Variants of a minibinder against an archaeal glutaredoxin

The target is a glutaredoxin from Archaea: MLRGELVLVPAAGQVAAALDVPHVLLLIGKSGCVRCTDLAVAAAGWSSEDRRCVLLHLDDEAGTEAVGLHPFLAHLDLLPAVVPLERGSPLDVVHGHDVEALDRAWAMLEG

The starting binder has 81 residues: NSGLQIRGPEEFREFLRENLEIFREFVRENPGISREEAREKLRERFGIDPDDEYGQENLVDVVMALQKNPDSRIVRLYLQN

Here is the predicted structure of the unmutated complex.
Amino acid sequence: MLRGELVLVPAAGQVAAALDVPHVLLLIGKSGCVRCTDLAVAAAGWSSEDRRCVLLHLDDEAGTEAVGLHPFLAHLDLLPAVVPLERGSPLDVVHGHDVEALDRAWAMLEG
Amino acid sequence: NSGLQIRGPEEFREFLRENLEIFREFVRENPGISREEAREKLRERFGIDPDDEYGQENLVDVVMALQKNPDSRIVRLYLQN
């Protein structure tokens, strides 16, 4: 079982760099959200050297930085959310907290 | 006043709502467009102030999302509520 060390949690000022890869899943949550914790746990087991995940909480400074980069994040009506990015471009939003949500979001990057 | 400025999320939502059909037509006319090329063409088509980095990047995000998925939730989130 993989640990969460392959799931990046960037500090403020490091969000853009963490997303500057060909393919990444951006995992959006907030403090005190049980399902957001479930997603992070699923991502720890799902992620690998070839499948990067970046975890952000909208209620901290890194989350504010992410909203500055992609304002739609402030309008998400359900958390947690999985956002596939291709070369820094968000493609869609997948709502869910398990491996199926991760697989669906990742599949959008292959299309 | 030398061009359109979109200074924040609320103005961006209004702009997108008013011009959504134009964006969808743009995507249909430019299949496979790169992010860099899209940025240039969108600025020219909408007269976006070249200093409006916020507006340009977010409009490009919309175009890239629509290119991959015409029903992308990213666009729908702006249009709802």

The site on the target combines a helical stretch around Pro71, Phe72 and His75 with a loop running from Arg87 to His95. In that loop, nonpolar Pro90 and Leu91 lie between polar Ser89 and acidic Asp92. The binder faces the site mainly with helices 3 and 4 and the loop joining them. However plausible, the structures and binding effects described here are predictions, and none has been measured. Each trial mutates the running best, initially the starting binder, and is compared with it.

What does N69D do in the binder's loop between helices 3 and 4? It is predicted to diminish binding and is dropped. Asn69 hydrogen-bonds to the target's Asp92, whereas aspartate sets one negative charge beside another. Repulsion probably unsettles the neighbors too, since the binder's Ser72 and Arg73 lose their hydrogen bonds to the target loop.

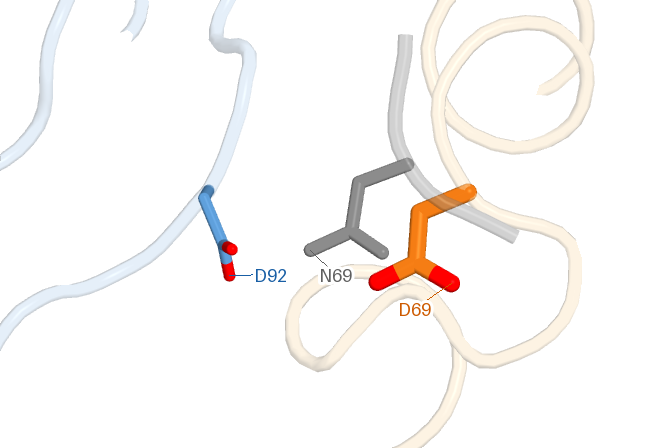
N69D is shown with the target's Asp92, the old side chain in gray, the new in orange and the target residue in blue. Dashes in these pictures mark polar contacts in a single prediction; the text goes by what most predictions agree on, which may be fewer bonds.

How does E57R, a charge reversal in helix 3, fare? The variant is predicted to bind more tightly and becomes the running best. Glu57 has no lasting target contact, while arginine rests against the target's Leu69 and hydrogen-bonds to its backbone, which plausibly explains the gain. Meanwhile the binder's Asp61 switches its hydrogen bond from target His70 to Ser89, and binder Lys68 loses its salt bridge to target Glu86.

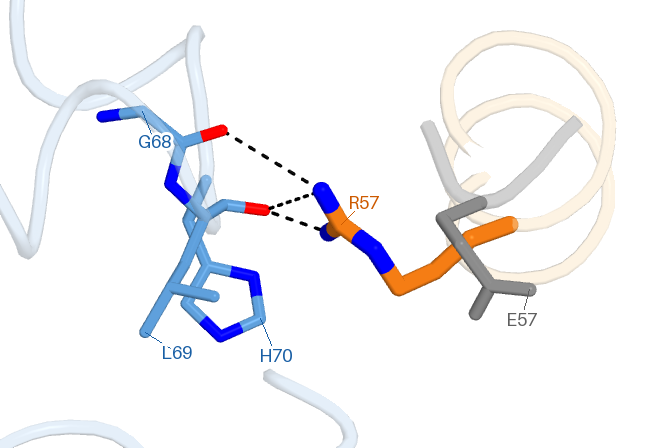
E57R is shown with the target's Gly68, Leu69 and His70.

What follows from A65R, farther along helix 3? The result is a large predicted loss. Ala65 sits against the target's Leu91, and with arginine no reliable bound arrangement emerges. A long, charged side chain probably cannot fit where a methyl group meets leucine.

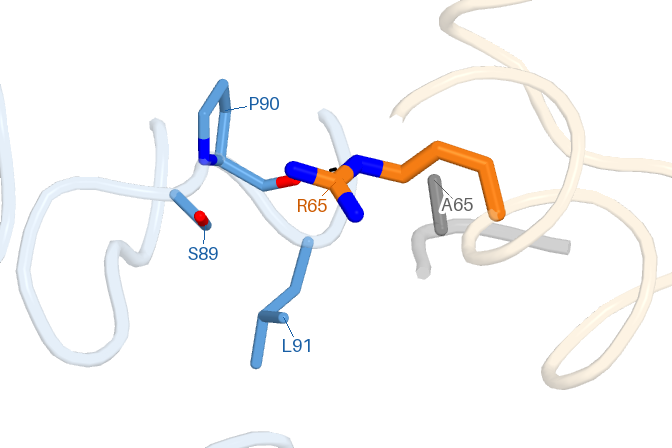
A65R appears beside the target's Ser89, Pro90 and Leu91.

What happens with R13L/Y54M/N58S/A65E, spanning helices 1 and 3? This is a far poorer predicted binder, with no dependable placement on the target. Beforehand, the binder's Arg13 and Ala65 lie against target His75 and Leu91 respectively, while its Tyr54 and Asn58 only graze the site. Another larger, charged residue at position 65 is a reasonable suspect, but the four effects cannot be separated.

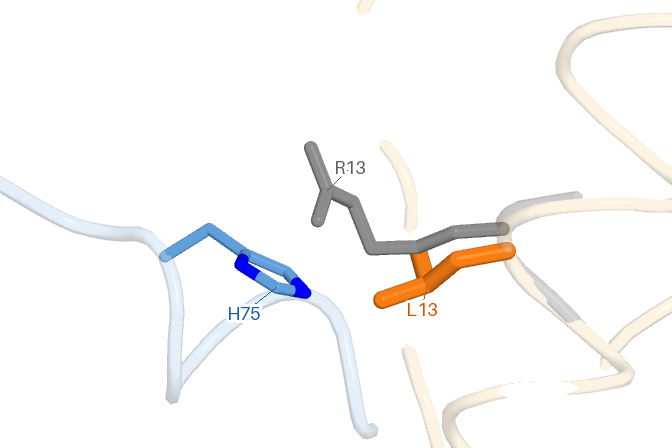
R13L is shown near the target's His75, with the variant laid onto the earlier design's pose.

Does L77V in helix 4 make a difference? Predicted binding is about the same, and Leu77 stays. Both side chains nestle against the target's Phe72, His75 and Leu76, so this largely nonpolar patch seems to accept either length.

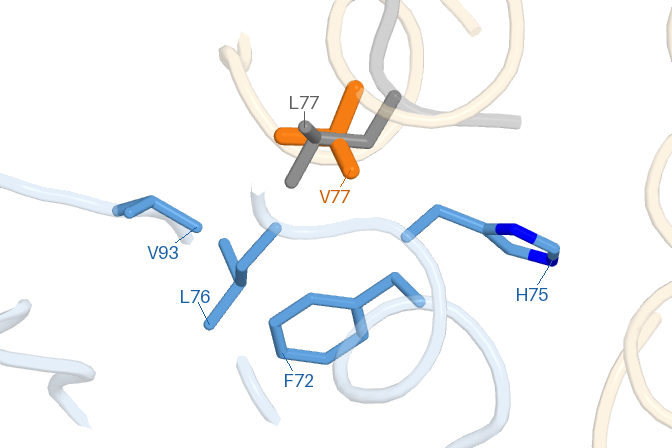
L77V is shown with the target's Phe72, His75, Leu76 and Val93.

How does N69E fare in the connecting loop? The variant is predicted to bind more weakly. Asparagine's hydrogen bond to the target's Asp92 disappears, and glutamate finds no stable contact in its place. A likely reason is that a charged carboxylate has no hydrogen to donate.

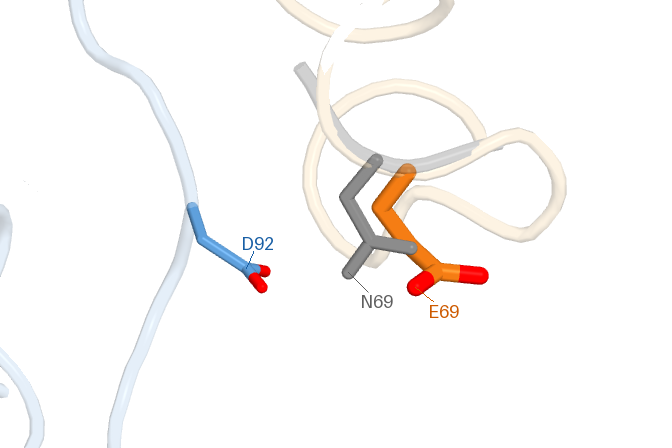
N69E appears with the target's Asp92.

What comes of I74V, which removes one carbon in helix 4? It is predicted to boost binding greatly and joins E57R in the running best. Isoleucine touches the target's Phe72, Pro90, Leu91 and Asp92, and valine keeps all but Leu91. The smaller residue may let the helix settle more comfortably, though the contacts alone do not explain so large an effect.

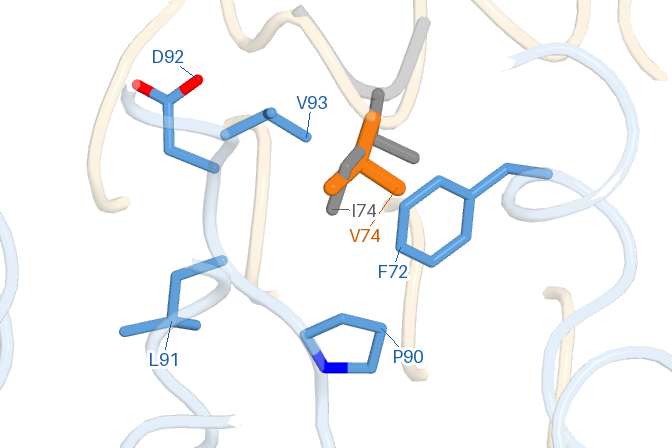
I74V is shown among the target's Phe72, Pro90, Leu91, Asp92 and Val93.

What is the effect of F23I/N58H/R73E/N81P? It brings a predicted gain, and all four mutations are carried forward. In helix 3, His58 leans on the target's Pro71, which asparagine only brushes. In helix 4, Glu73 keeps the backbone hydrogen bond to target Asp92 and the contact with Val93, and adds packing and a hydrogen bond with target His95. Binder position 23 in helix 1 stays out of contact, and terminal Pro81 just reaches target His75. His58 and Glu73 are the likeliest contributors, but neither is tested alone.

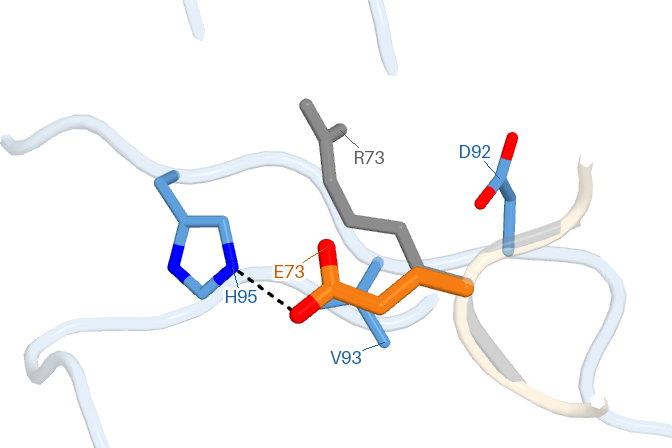
R73E is shown with the target's Asp92, Val93 and His95.

What if N69G removes the loop residue's side chain? Binding is predicted to diminish. Glycine cannot keep the hydrogen bond to the target's Asp92, and the binder's Glu73 also lets go of target His95. Since no charge is added, the missing bond or a looser loop is probably responsible.

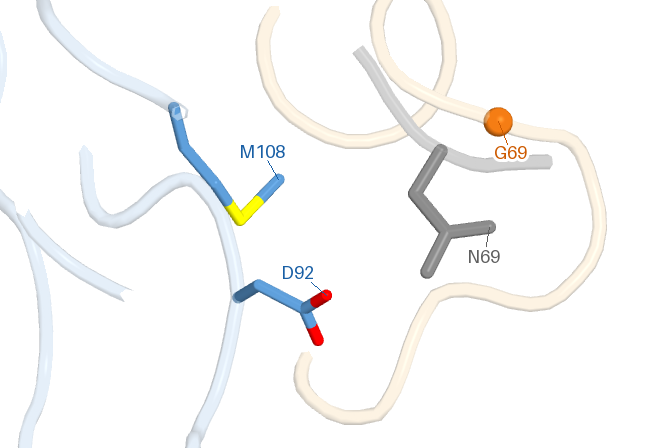
N69G appears with the target's Asp92 and Met108.

How does I6F/E10P/E73R/V74I compare with the running best? It is predicted to bind far more weakly. Binder positions 6 and 10 have no lasting target contact before or after. Arg73 gives up the target's His95, Ile74 meets target Leu91 again, and the binder's Arg35, His58 and Met64 lose packing contacts. Given the earlier result for I74V alone, restoring isoleucine probably accounts for much of the loss.

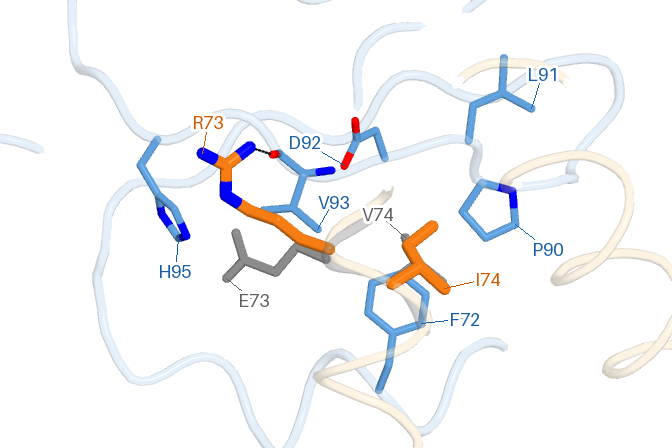
V74I and E73R are shown with the target's Phe72, Pro90, Leu91, Asp92, Val93 and His95.

What does an aromatic ring do in helix 4, with V74F? It causes a large predicted loss. Phenylalanine touches the same target residues as valine: Phe72, Pro90 and Asp92. New polar contacts form elsewhere, but the binder's Arg35, Asp61 and Met64 lose their packing against target Arg87, Pro90 and Ser89 respectively. The bulky ring may shift the binder away from that part of the loop.

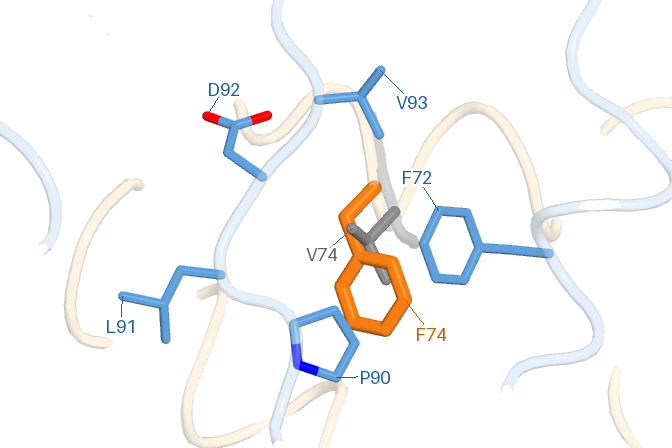
V74F is shown among the target's Phe72, Pro90, Leu91, Asp92 and Val93.

How does helix 3 take A65M? The variant is a much poorer predicted binder. Methionine reaches the target's Pro90 as well as Leu91, and binder Gln80 gains a hydrogen bond. However, the binder's Arg57 loses its bond to target Leu69, and its Arg35 and Asp61 lose packing. Because methionine is uncharged, size looks like the common problem at position 65.

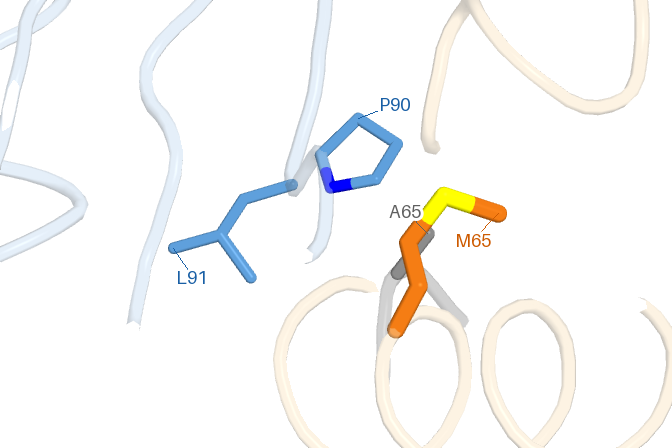
A65M appears beside the target's Pro90 and Leu91.

What about G3F, near the binder's amino terminus? Predicted binding is essentially unchanged, and the mutation is not kept. Neither residue makes a lasting target contact from this loop, so the ring apparently has nothing to add.

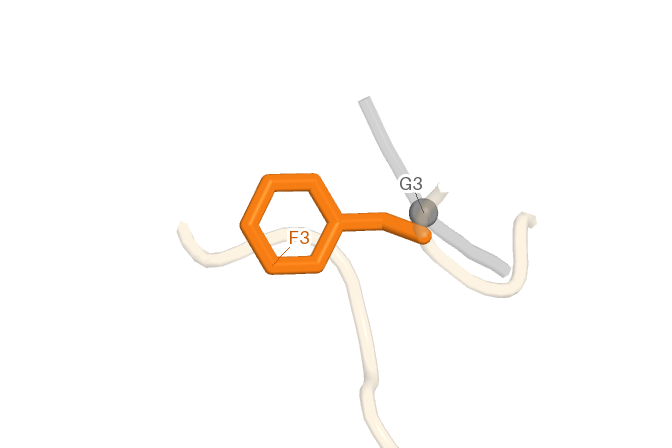
G3F is shown with no target residue close enough to draw.

What results from P9A/R57E/S72L/Q80I? The set is predicted to diminish binding sharply, leaving the binder's position uncertain. In the running best, Pro9 of helix 1 and Gln80 of the tail rest on target Pro71 and His75, while binder Arg57 and Ser72 hydrogen-bond to the target backbone at Leu69 and Leu91. Undoing E57R probably contributes, and leucine lacks serine's hydroxyl, but no single mutation can be blamed.

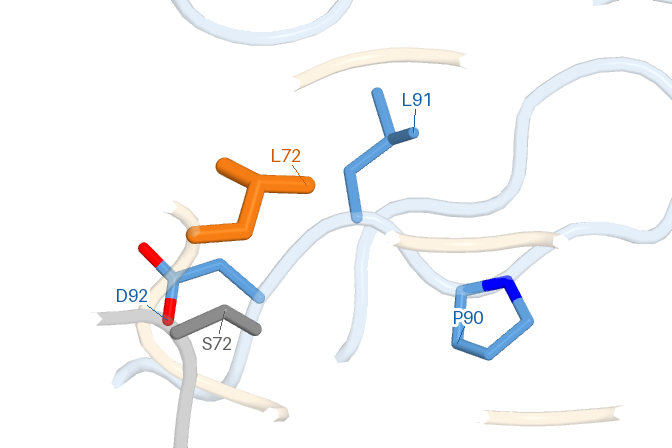
S72L is shown with the target's Pro90, Leu91 and Asp92.

How does the connecting loop respond to N69S? Predicted binding holds about level, and Asn69 is retained. Serine also hydrogen-bonds to the target's Asp92 and lies snugly against it. Together with the aspartate, glutamate and glycine variants, this suggests that the position needs a neutral hydrogen-bond donor.

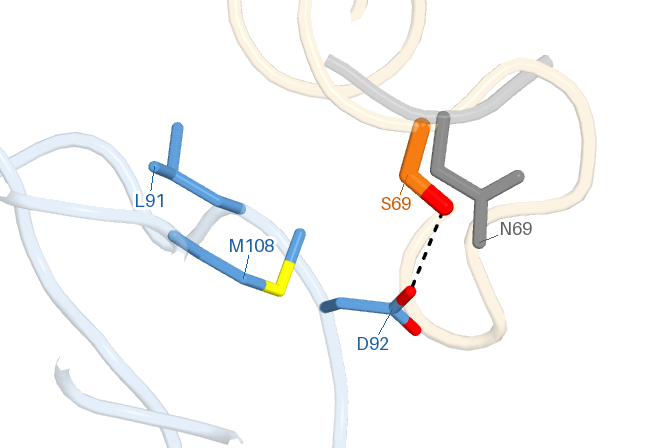
N69S appears with the target's Leu91, Asp92 and Met108.

What does Y54F/H58N/D61N/M64R, all in helix 3, produce? It gives a poorer predicted binder. Phe54 packs more fully against the target's Pro71 while Asn58 nearly loses it, and Asn61 preserves aspartate's contacts with target Ser89 and Pro90. Arg64 trades methionine's packing against target Ser89 for a salt bridge to Glu86, but comes close to the target's positive Arg87. That repulsion and the lost packing may outweigh the additions, though the trial isolates neither.

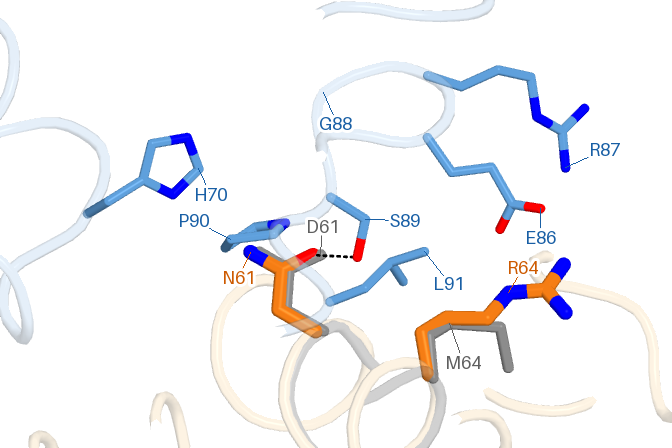
D61N and M64R are shown with the target's His70 and Glu86 through Leu91.

What changes with E36W in helix 2? The variant is predicted to bind about equally well, so Glu36 stays. Glutamate forms a salt bridge with the target's Arg87, while tryptophan makes no persistent contact. The bridge seems to contribute little, as is common for charge pairs exposed to water.

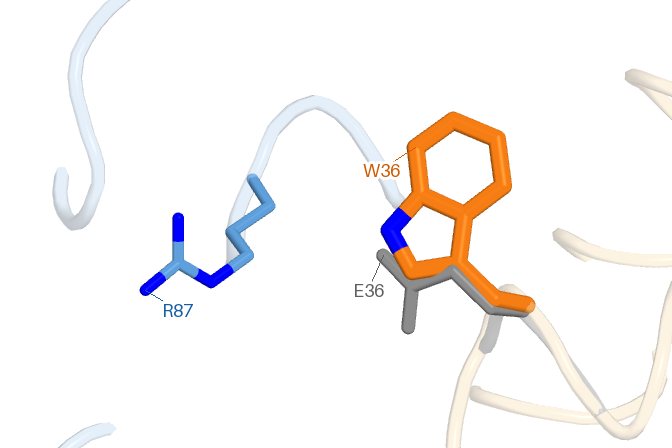
E36W appears with the target's Arg87.

The best design overall carries F23I/E57R/N58H/R73E/I74V/N81P and is predicted to bind far more tightly than the start, with a confidently modelled interface.

Its sequence is: NSGLQIRGPEEFREFLRENLEIIREFVRENPGISREEAREKLRERFGIDPDDEYGQRHLVDVVMALQKNPDSEVVRLYLQP

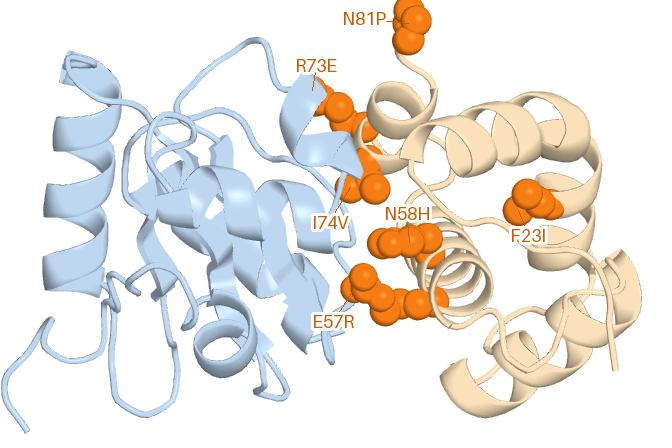
The whole final complex is shown with the target in pale blue, the binder in pale orange and side chains that differ from the start as orange spheres.

Against this target, the predictions most clearly favor small nonpolar side chains at two binder positions: alanine at 65, against target Leu91, and valine at 74, against target Phe72 and Pro90. Nearby, either leucine or valine at binder position 77 covers the target's Phe72, His75 and Leu76.

Around this packing, they favor hydrogen-bond donors on the binder: arginine at 57 for the backbone of target Leu69, and asparagine or serine at 69 for target Asp92. Binder His58 against target Pro71 and binder Glu73 against target His95 also appear useful, though only as part of a group. The changes to avoid in the binder are added bulk at 65 or 74, even when it brings new contacts, and an acidic residue or glycine at 69.